How does an antibody grip a site where greasy side chains lie among charged ones? The target, an ArnR1-like winged helix-turn-helix domain-containing protein from Archaeoglobales, presents tryptophan, leucine and valine on helices studded with arginine, lysine and glutamate. A binder has to cover the first group while leaving the second with water or polar partners.

Target: MQWIRILEFLWKRGESELKEIAKNIRVPEVVVKLEVERMKEKGFVNVDNEKVKISEKGLKELQKYVKRI

Starting antibody Fv: VH: EVQLVQSGGGLVKPGGSLRLSCAASGITLSDDPVSWVRQAPGKGLEWVSVILSPSNIGYADSVKGRFTISRDNSKNTLYLQMNSLRAEDTAVYYCARISLDLLEDEVTDYWGQGTLVTVSS VL: DIQMTQSPSSLSASVGDRVTITCRASQSVLFFLNWYQQKPGKAPKLLIYAADKLASGVPSRFSGSGSETEFTLTISSLHPDDFATYYCQQDIDGLKWTFGQGTKVEIK

Predicted structure:
């Protein structure tokens, strides 16, 4: 699941550009961009000039997923 | 074998400067979060600074503007430049690389041996 | 700023006792709460991460629980090796950590 890996990366590494996210989770940048747009609409991330930051709602979503594993 | 070997501590007068070094072997420090944590004599742990990534660096309010964390990837070494030192900066300083992977349940924590910084007239 | 307050500040207990240490956050840190053990003259060692997950090589007598603002570290049966000081630490924002003030565990 690409979106949960993006959330965990953003918590661990902080605010990041799309290309940095793509490089580190080993997914094409275009895929990351599409996932980030969906996550922004759900309120899990904030996006400013291609810089992506996990939101408080994103942190709660990450917690929900991790605790179920 | 993983080692974080620290150097650069010592005695300095208030207003002085020191640079602490933390050289890693057995692991690569690049792209991993690395931090400085200090402990004044007889006191608890206090976070000082962290590099999460090249563009994400945090500092405790007590040191912001005076201390600078940096990492030289070619030397696999973390640094802490400490300027305008004060008596309250007296502590043992630890470097640490703490890697948490919440999705894979993989965790490592490596710590340096600590280096004493004494700021005294 | 998020303040982390531990209780008690110190305690004495016998080998075999159940020991519980509490950490309270001034605002929610979700599950982003870690526990460290430190022995005199040594660097800290990670025990628990994500509130309740054991770090590698940590004995199963250690456990963590809690979320949001209230967390506990439990040692189910105290060993002589557990004489140490314990710290909670929050990392909900990885750019600003806060440690609790520590709890010293002394073995009678």
């Amino acid at each position: 699941m690409q979106w949960i890996r993006i959330l965990e990366f953003l918590w661990k590494r902080g605010e990041s550009e799309l290309k940095e996210i793509a490089k580190n989770i080993r997914v094409p940048e275009v895929v990351v961009k599409l996932e980030v747009e969906r996550m922004k609409e759900k309120g899990f991330v904030n996006v400013d000039n291609e810089k992506v930051k996990i939101s408080e709602k994103g942190l709660k979503e990450l917690q929900k997923y991790v605790k179920r594993i | 074998e993983v080692q974080l070997v620290q150097s650069g501590g010592g005695l300095v007068k208030p207003g002085g400067s020191l640079r602490l070094s933390c050289a890693a072997s057995g692991i690569t420090l690049s792209d991993d979060p690395v931090s400085w944590v200090r402990q004044a004599p007889g006191k608890g742990l206090e976070w000082v600074s962290v590099i999460l990534s090249p563009s994400n660096i945090g500092y405790a309010d007590s040191v912001k503007g005076r201390f600078t964390i940096s990492r030289d990837n070619s030397k696999n070494t973390l640094y802490l430049q400490m300027n305008s030192l004060r008596a309250e900066d007296t502590a043992v300083y630890y470097c640490a690389r703490i890697s948490l992977d919440l999705l894979e349940d993989e965790v490592t924590d490596y710590w340096g041996q600590g280096t004493l910084v004494t700021v005294s007239s | 700023d998020i303040q982390m307050t531990q209780s008690p500040s110190s305690l004495s207990a016998s080998v075999g006792d159940r020991v519980t240490i509490t950490c309270r956050a001034s605002q929610s840190v979700l599950f982003f709460l870690n526990w460290y053990q430190q022995k005199p003259g040594k660097a800290p060692k990670l025990l628990i991460y994500a509130a309740d997950k054991l770090a590698s090589g940590v004995p199963s007598r250690f456990s963590g629980s809690g979320s949001e603002t209230e967390f506990t570290l439990t040692i189910s049966s105290l060993h002589p090796d557990d004489f140490a000081t314990y710290y909670c630490q929050q990392d909900i924002d990885g750019l600003k950590w806060t440690f609790g003030q520590g709890t010293k565990v002394e073995i009678k």

All structures and binding outcomes here come from computed models of the complex, not from measurement. Numbering is sequential along each chain. Binder residues are marked heavy or light, and all others are the target's. Each round mutates the running best, initially the starting design.

Round 1. Does predicted binding go up, go down or stay flat with heavy L100I + light L30N?

Result: Down, sharply. Heavy Leu100 rests on Trp11 and light Leu30 on Leu59 and Lys60, but the variant cannot be placed confidently. Polar asparagine may suit that patch poorly, though either mutation could be responsible.

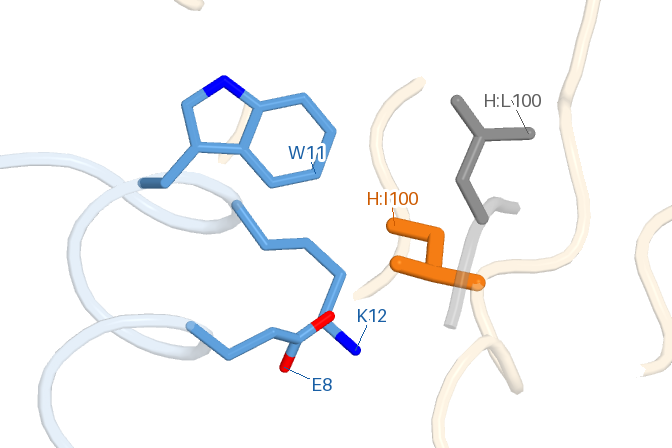
Heavy L100I is overlaid on the earlier pose near Glu8, Trp11 and Lys12, with the old side chain gray, the new one orange and target residues blue. Here and below, any dashes link polar atoms that lie close in one sampled model; the text follows the consensus of the predictions, so the two can differ.

Round 2. Is heavy L52F predicted to bind less or more avidly than the running best?

Result: Far less avidly. Heavy Leu52 lies against Arg13, and with phenylalanine no reliable complex emerges. The rigid ring is probably too bulky for this spot.

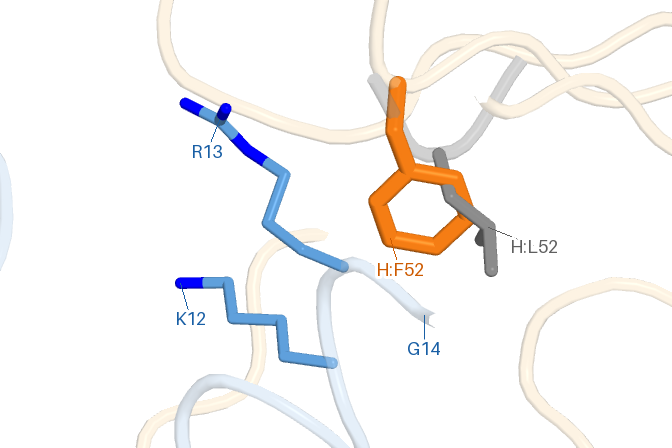
Heavy L52F is shown beside Lys12, Arg13 and Gly14.

Round 3. Is heavy N56I + light F31M favourable or unfavourable for modelled binding?

Result: Very unfavourable. Heavy Asn56 hydrogen-bonds to the backbone of Arg13 and Glu15, while light Phe31 covers Gln63, Val66 and Lys67. The variant's placement is uncertain. Isoleucine lacks asparagine's hydrogen-bonding amide, a plausible cause that this pair cannot isolate.

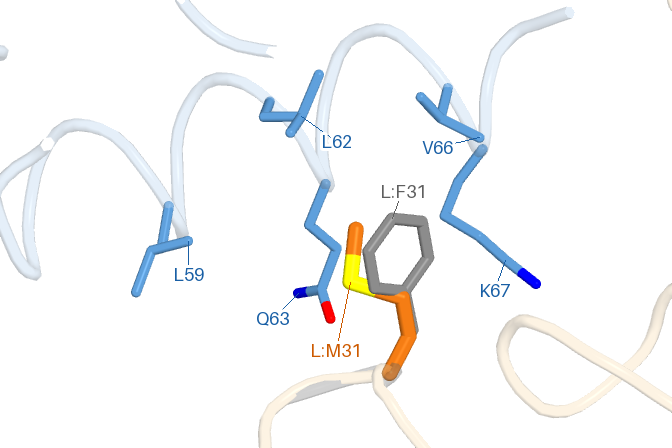
Light F31M is overlaid on the earlier pose near Gln63, Val66 and Lys67.

Round 4. Does light F31L + light F32A enhance predicted binding?

Result: No, it greatly reduces it. Light Phe32 spans Trp11 and Leu59, next to the patch under light Phe31. Without both rings the model finds no dependable fit, perhaps because too much hydrophobic cover is gone.

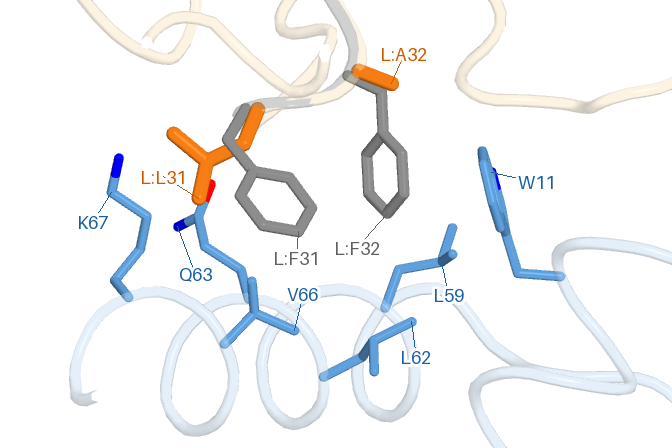
Light F31L + light F32A is overlaid on the earlier pose near Trp11, Leu59, Gln63 and Val66.

Round 5. Would heavy L100P + light L30Y be expected to bind more weakly than the running best, or more strongly?

Result: Much more weakly, most likely. Heavy Pro100 still meets Trp11, and light Tyr30 keeps the leucine's contacts while adding a hydrogen bond to Glu56. Elsewhere, heavy Ser53 loses its bond to the Arg13 backbone, light Asp52 its salt bridge with Lys67, and light Ile92 its contact with Leu59. The local gain seems to come at the expense of the wider fit.

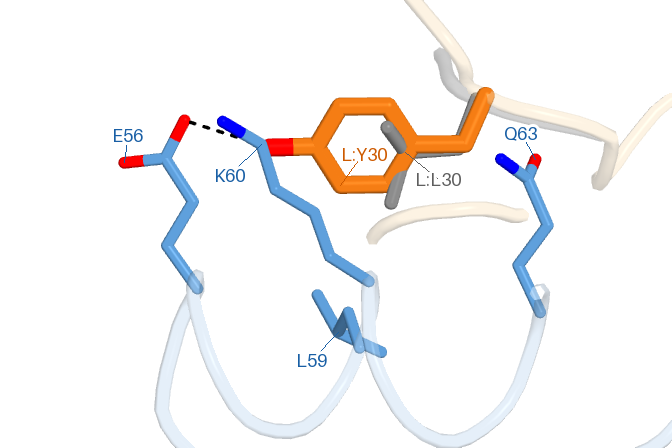
Light L30Y is shown with Glu56, Leu59, Lys60 and Gln63.

Round 6. Does light D91Q make this a weaker binder in the model?

Result: No, binding is about unchanged. Light Gln91 keeps the backbone hydrogen bond to Trp11 and adds packing there, while heavy Glu104 loses its salt bridge with Arg5. These effects may cancel, and the mutation is not kept.

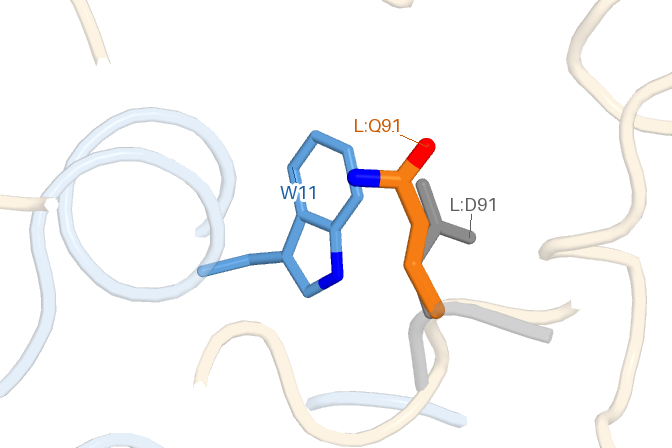
Light D91Q is shown beside Trp11.

Round 7. Up, down or flat: where does heavy S55G + heavy D101G take predicted binding?

Result: Far down. Heavy Ser55 only grazes Glu15, and heavy Asp101 sits near the like charge of Glu8, so their contacts do not explain why the variant has no trustworthy placement. Glycines may leave the loops too flexible.

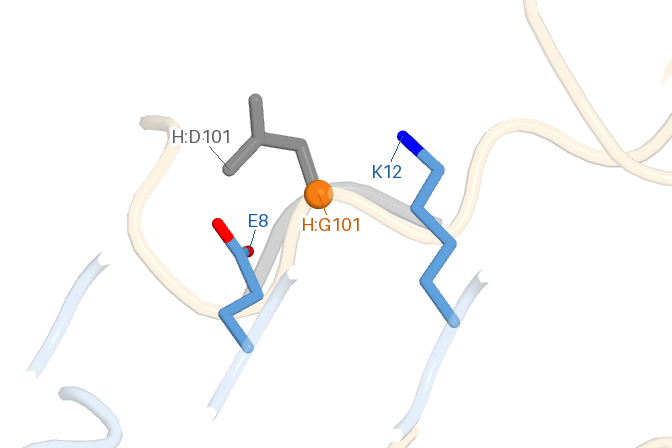
Heavy D101G is shown near Glu8 and Lys12.

Round 8. Should we expect heavy L102I + heavy L103G to bind less or more avidly?

Result: Much less avidly. Heavy Leu102 nestles among Glu8, Trp11 and Val66, and heavy Leu103 against Ile4, Arg5, Glu8 and Tyr65. No convincing complex remains. Reshaping one side chain and deleting the other probably dismantles this loop's grip.

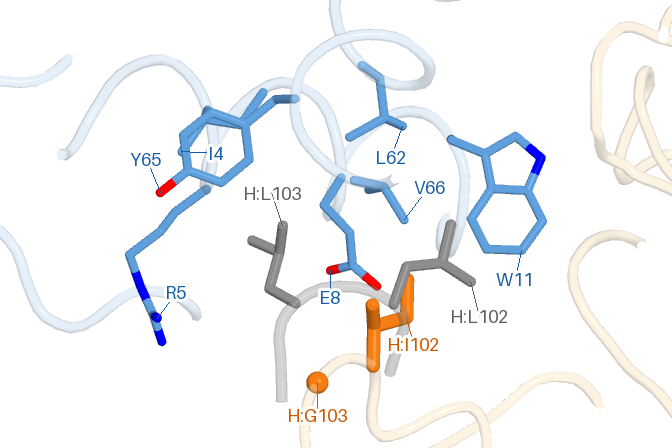
Heavy L102I + heavy L103G is overlaid on the earlier pose near Ile4, Glu8, Trp11 and Tyr65.

Round 9. Is heavy L103M favourable or unfavourable for computed binding?

Result: Unfavourable. Methionine retains contact with Ile4, Glu8 and Tyr65 but not Arg5, which also loses its salt bridge to heavy Glu104. Heavy Leu102 newly reaches Leu62, apparently too little compensation. Branched leucine may support Arg5 better.

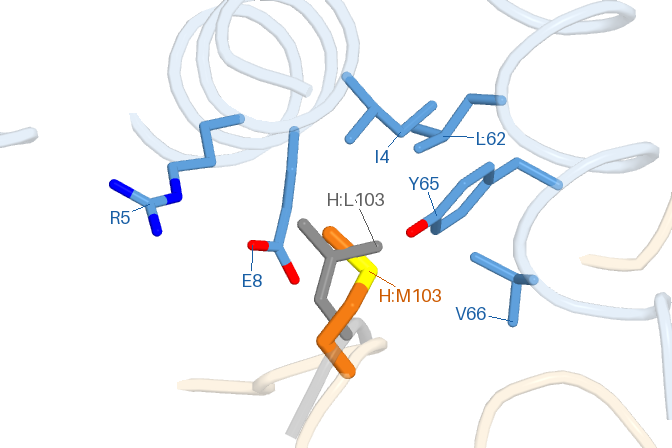
Heavy L103M is shown among Ile4, Arg5, Glu8 and Tyr65.

Round 10. Does heavy D31R + heavy L102P enhance modelled binding?

Result: No, it reduces it severely. Heavy Asp31 and heavy Leu102 make backbone hydrogen bonds to Arg13 and Glu8 respectively, and the variant does not settle reliably. Proline lacks a backbone NH, and arginine could repel Arg13, so either may be the cause.

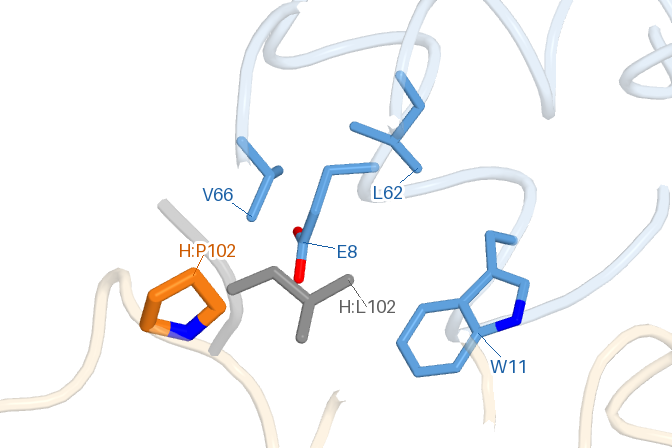
Heavy L102P is overlaid on the earlier pose near Glu8, Trp11 and Val66.

Round 11. Would heavy L102A alone give weaker or stronger predicted binding?

Result: Far weaker, most likely. Alanine could still offer the backbone bond to Glu8, yet the binding arrangement becomes uncertain. This suggests that the leucine side chain itself matters, filling the space between Trp11 and Val66.

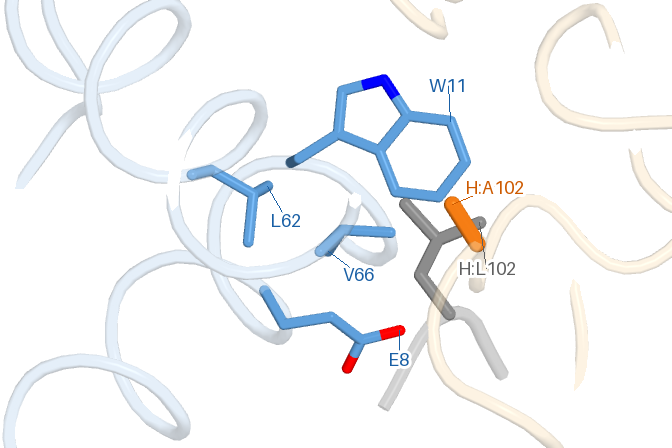
Heavy L102A is overlaid on the earlier pose near Glu8, Trp11, Leu62 and Val66.

Round 12. Is light F32E predicted to make this a weaker binder?

Result: Yes, much weaker. With the ring on Trp11 and Leu59 replaced, the model cannot seat the antibody with confidence. Burying a carboxylate against those nonpolar side chains is probably costly.

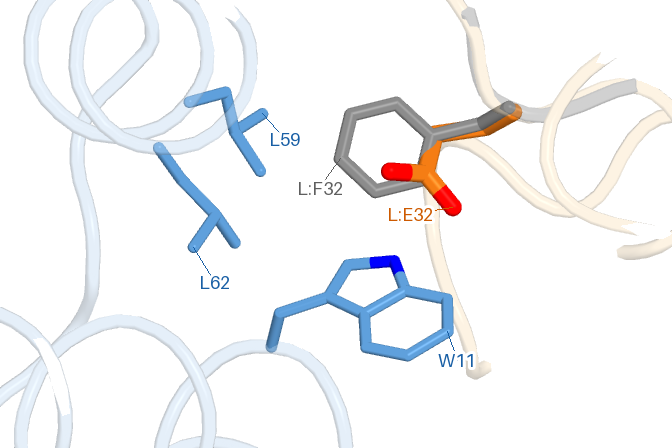
Light F32E is overlaid on the earlier pose near Trp11, Leu59 and Leu62.

Round 13. Is computed binding up, down or flat with heavy S53R + light F32Y?

Result: Down, steeply. Heavy Ser53 bonds to the Arg13 backbone and light Phe32 occupies the hydrophobic patch, whereas the variant has no clear placement. A long cation near Arg13 or a buried hydroxyl could each be to blame. The starting design remains the running best.

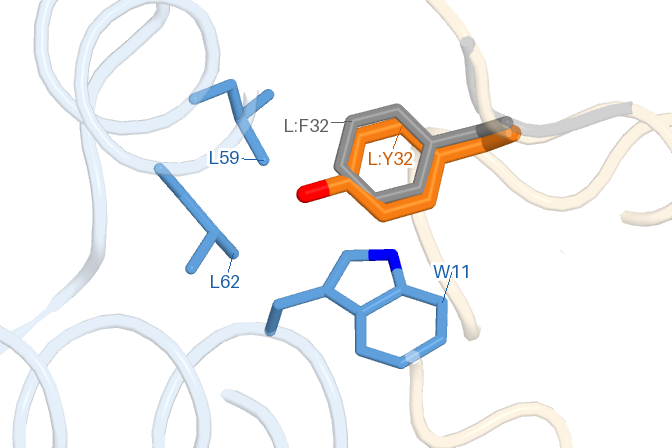
Light F32Y is overlaid on the earlier pose near Trp11, Leu59 and Leu62.

Round 14. Is heavy D105G + light F31I predicted to bind less or more avidly?

Result: More avidly, and it becomes the running best. Light Ile31 keeps the phenylalanine's backbone bond to Gln63 and its packing against Gln63, Val66 and Lys67. Heavy position 105 has no stable target contact before or after.

Nearby, light Leu30 gains Gln63, light Phe32 gains Leu62, and light Lys53 bonds to the Val66 backbone. Light Asp52 loses its salt bridge with Lys67, and heavy Leu103 its contact with Tyr65. The smaller isoleucine may let the light chain settle closer, but the glycine could also contribute by reshaping its loop.

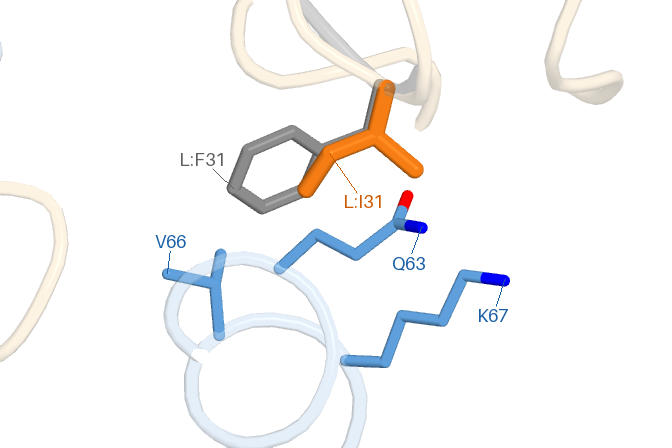
Light F31I is shown against Gln63, Val66 and Lys67.

Round 15. Is light L30T favourable or unfavourable for predicted binding?

Result: Strongly unfavourable. Light Leu30 now lies across Leu59, Lys60 and Gln63, and threonine yields no dependable complex. It is probably too short and polar to cover that surface.

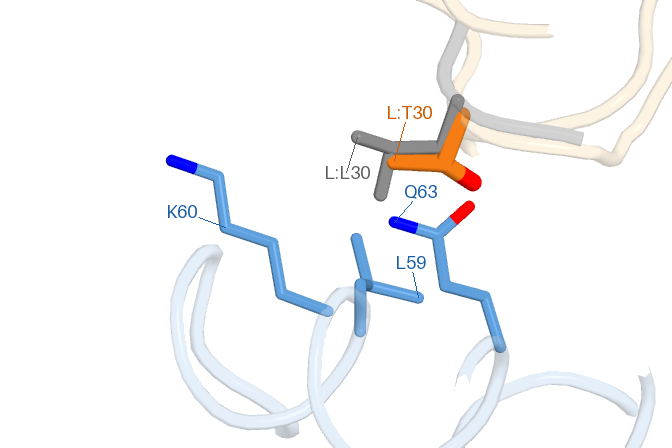
Light L30T is overlaid on the earlier pose near Leu59, Lys60 and Gln63.

Round 16. Does light G94R enhance computed binding?

Result: Yes, it does, and the mutation joins the running best. Glycine makes no lasting contact, whereas light Arg94 lies against Trp11. Light Asp91 also gains packing on Trp11, and heavy Pro33 on Arg13. Arginine's long chain and flat, positive tip suit an aromatic ring, which may explain the gain.

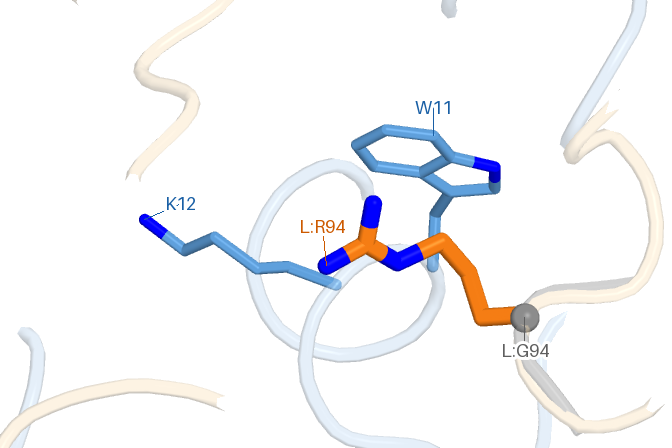
Light G94R is shown beside Trp11 and Lys12.

Round 17. Would heavy L100R + heavy D101T be expected to bind more weakly or more strongly?

Result: Probably neither; the two are roughly equal, and the pair is not kept. Heavy Leu100 by now makes a backbone hydrogen bond to Lys12, while heavy Arg100 rests on Trp11 instead. Heavy Thr101 removes the like charge and only brushes Glu8, and light Lys53 gains packing on Ile69. However, heavy Leu102 loses packing on Glu8 and heavy Leu103 on Arg5, which may offset the gains.

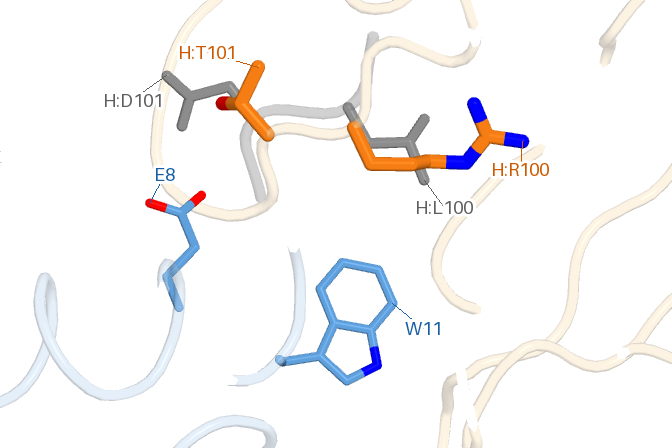
Heavy L100R + heavy D101T is shown with Glu8 and Trp11.

The best design overall carries heavy D105G + light F31I + light G94R and is predicted to bind far better than the start, with a confidently modelled interface.

Final design: VH: EVQLVQSGGGLVKPGGSLRLSCAASGITLSDDPVSWVRQAPGKGLEWVSVILSPSNIGYADSVKGRFTISRDNSKNTLYLQMNSLRAEDTAVYYCARISLDLLEGEVTDYWGQGTLVTVSS VL: DIQMTQSPSSLSASVGDRVTITCRASQSVLIFLNWYQQKPGKAPKLLIYAADKLASGVPSRFSGSGSETEFTLTISSLHPDDFATYYCQQDIDRLKWTFGQGTKVEIK

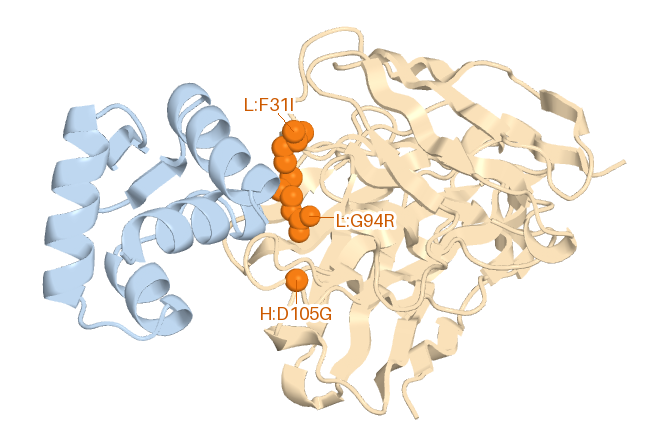
The whole final complex shows the target in pale blue and the binder in pale orange, with side chains that differ from the start as orange spheres.

What, then, does this target want from a binder? The predictions favour enclosing Trp11 with leucine at heavy 102, phenylalanine at light 32 and arginine at light 94. They favour branched nonpolar side chains along the helices: heavy Leu103 by Ile4 and Arg5, light Leu30 on Leu59, and light Ile31 on Val66, the last tested only alongside heavy Gly105. Around this core, heavy Leu52 fits against Arg13, heavy Asn56 and light Lys53 supply hydrogen bonds to the target backbone, and heavy Glu104 pairs with Arg5.

Single mutations argue against shrinking heavy Leu102, putting an acid at light 32, making light 30 short and polar, placing a bulky ring at heavy 52, or trading heavy Leu103 for methionine. Paired mutations suggest, less firmly, avoiding proline or glycine at heavy 100 to 103. The predictions favour a new contact only when it costs little elsewhere in the interface.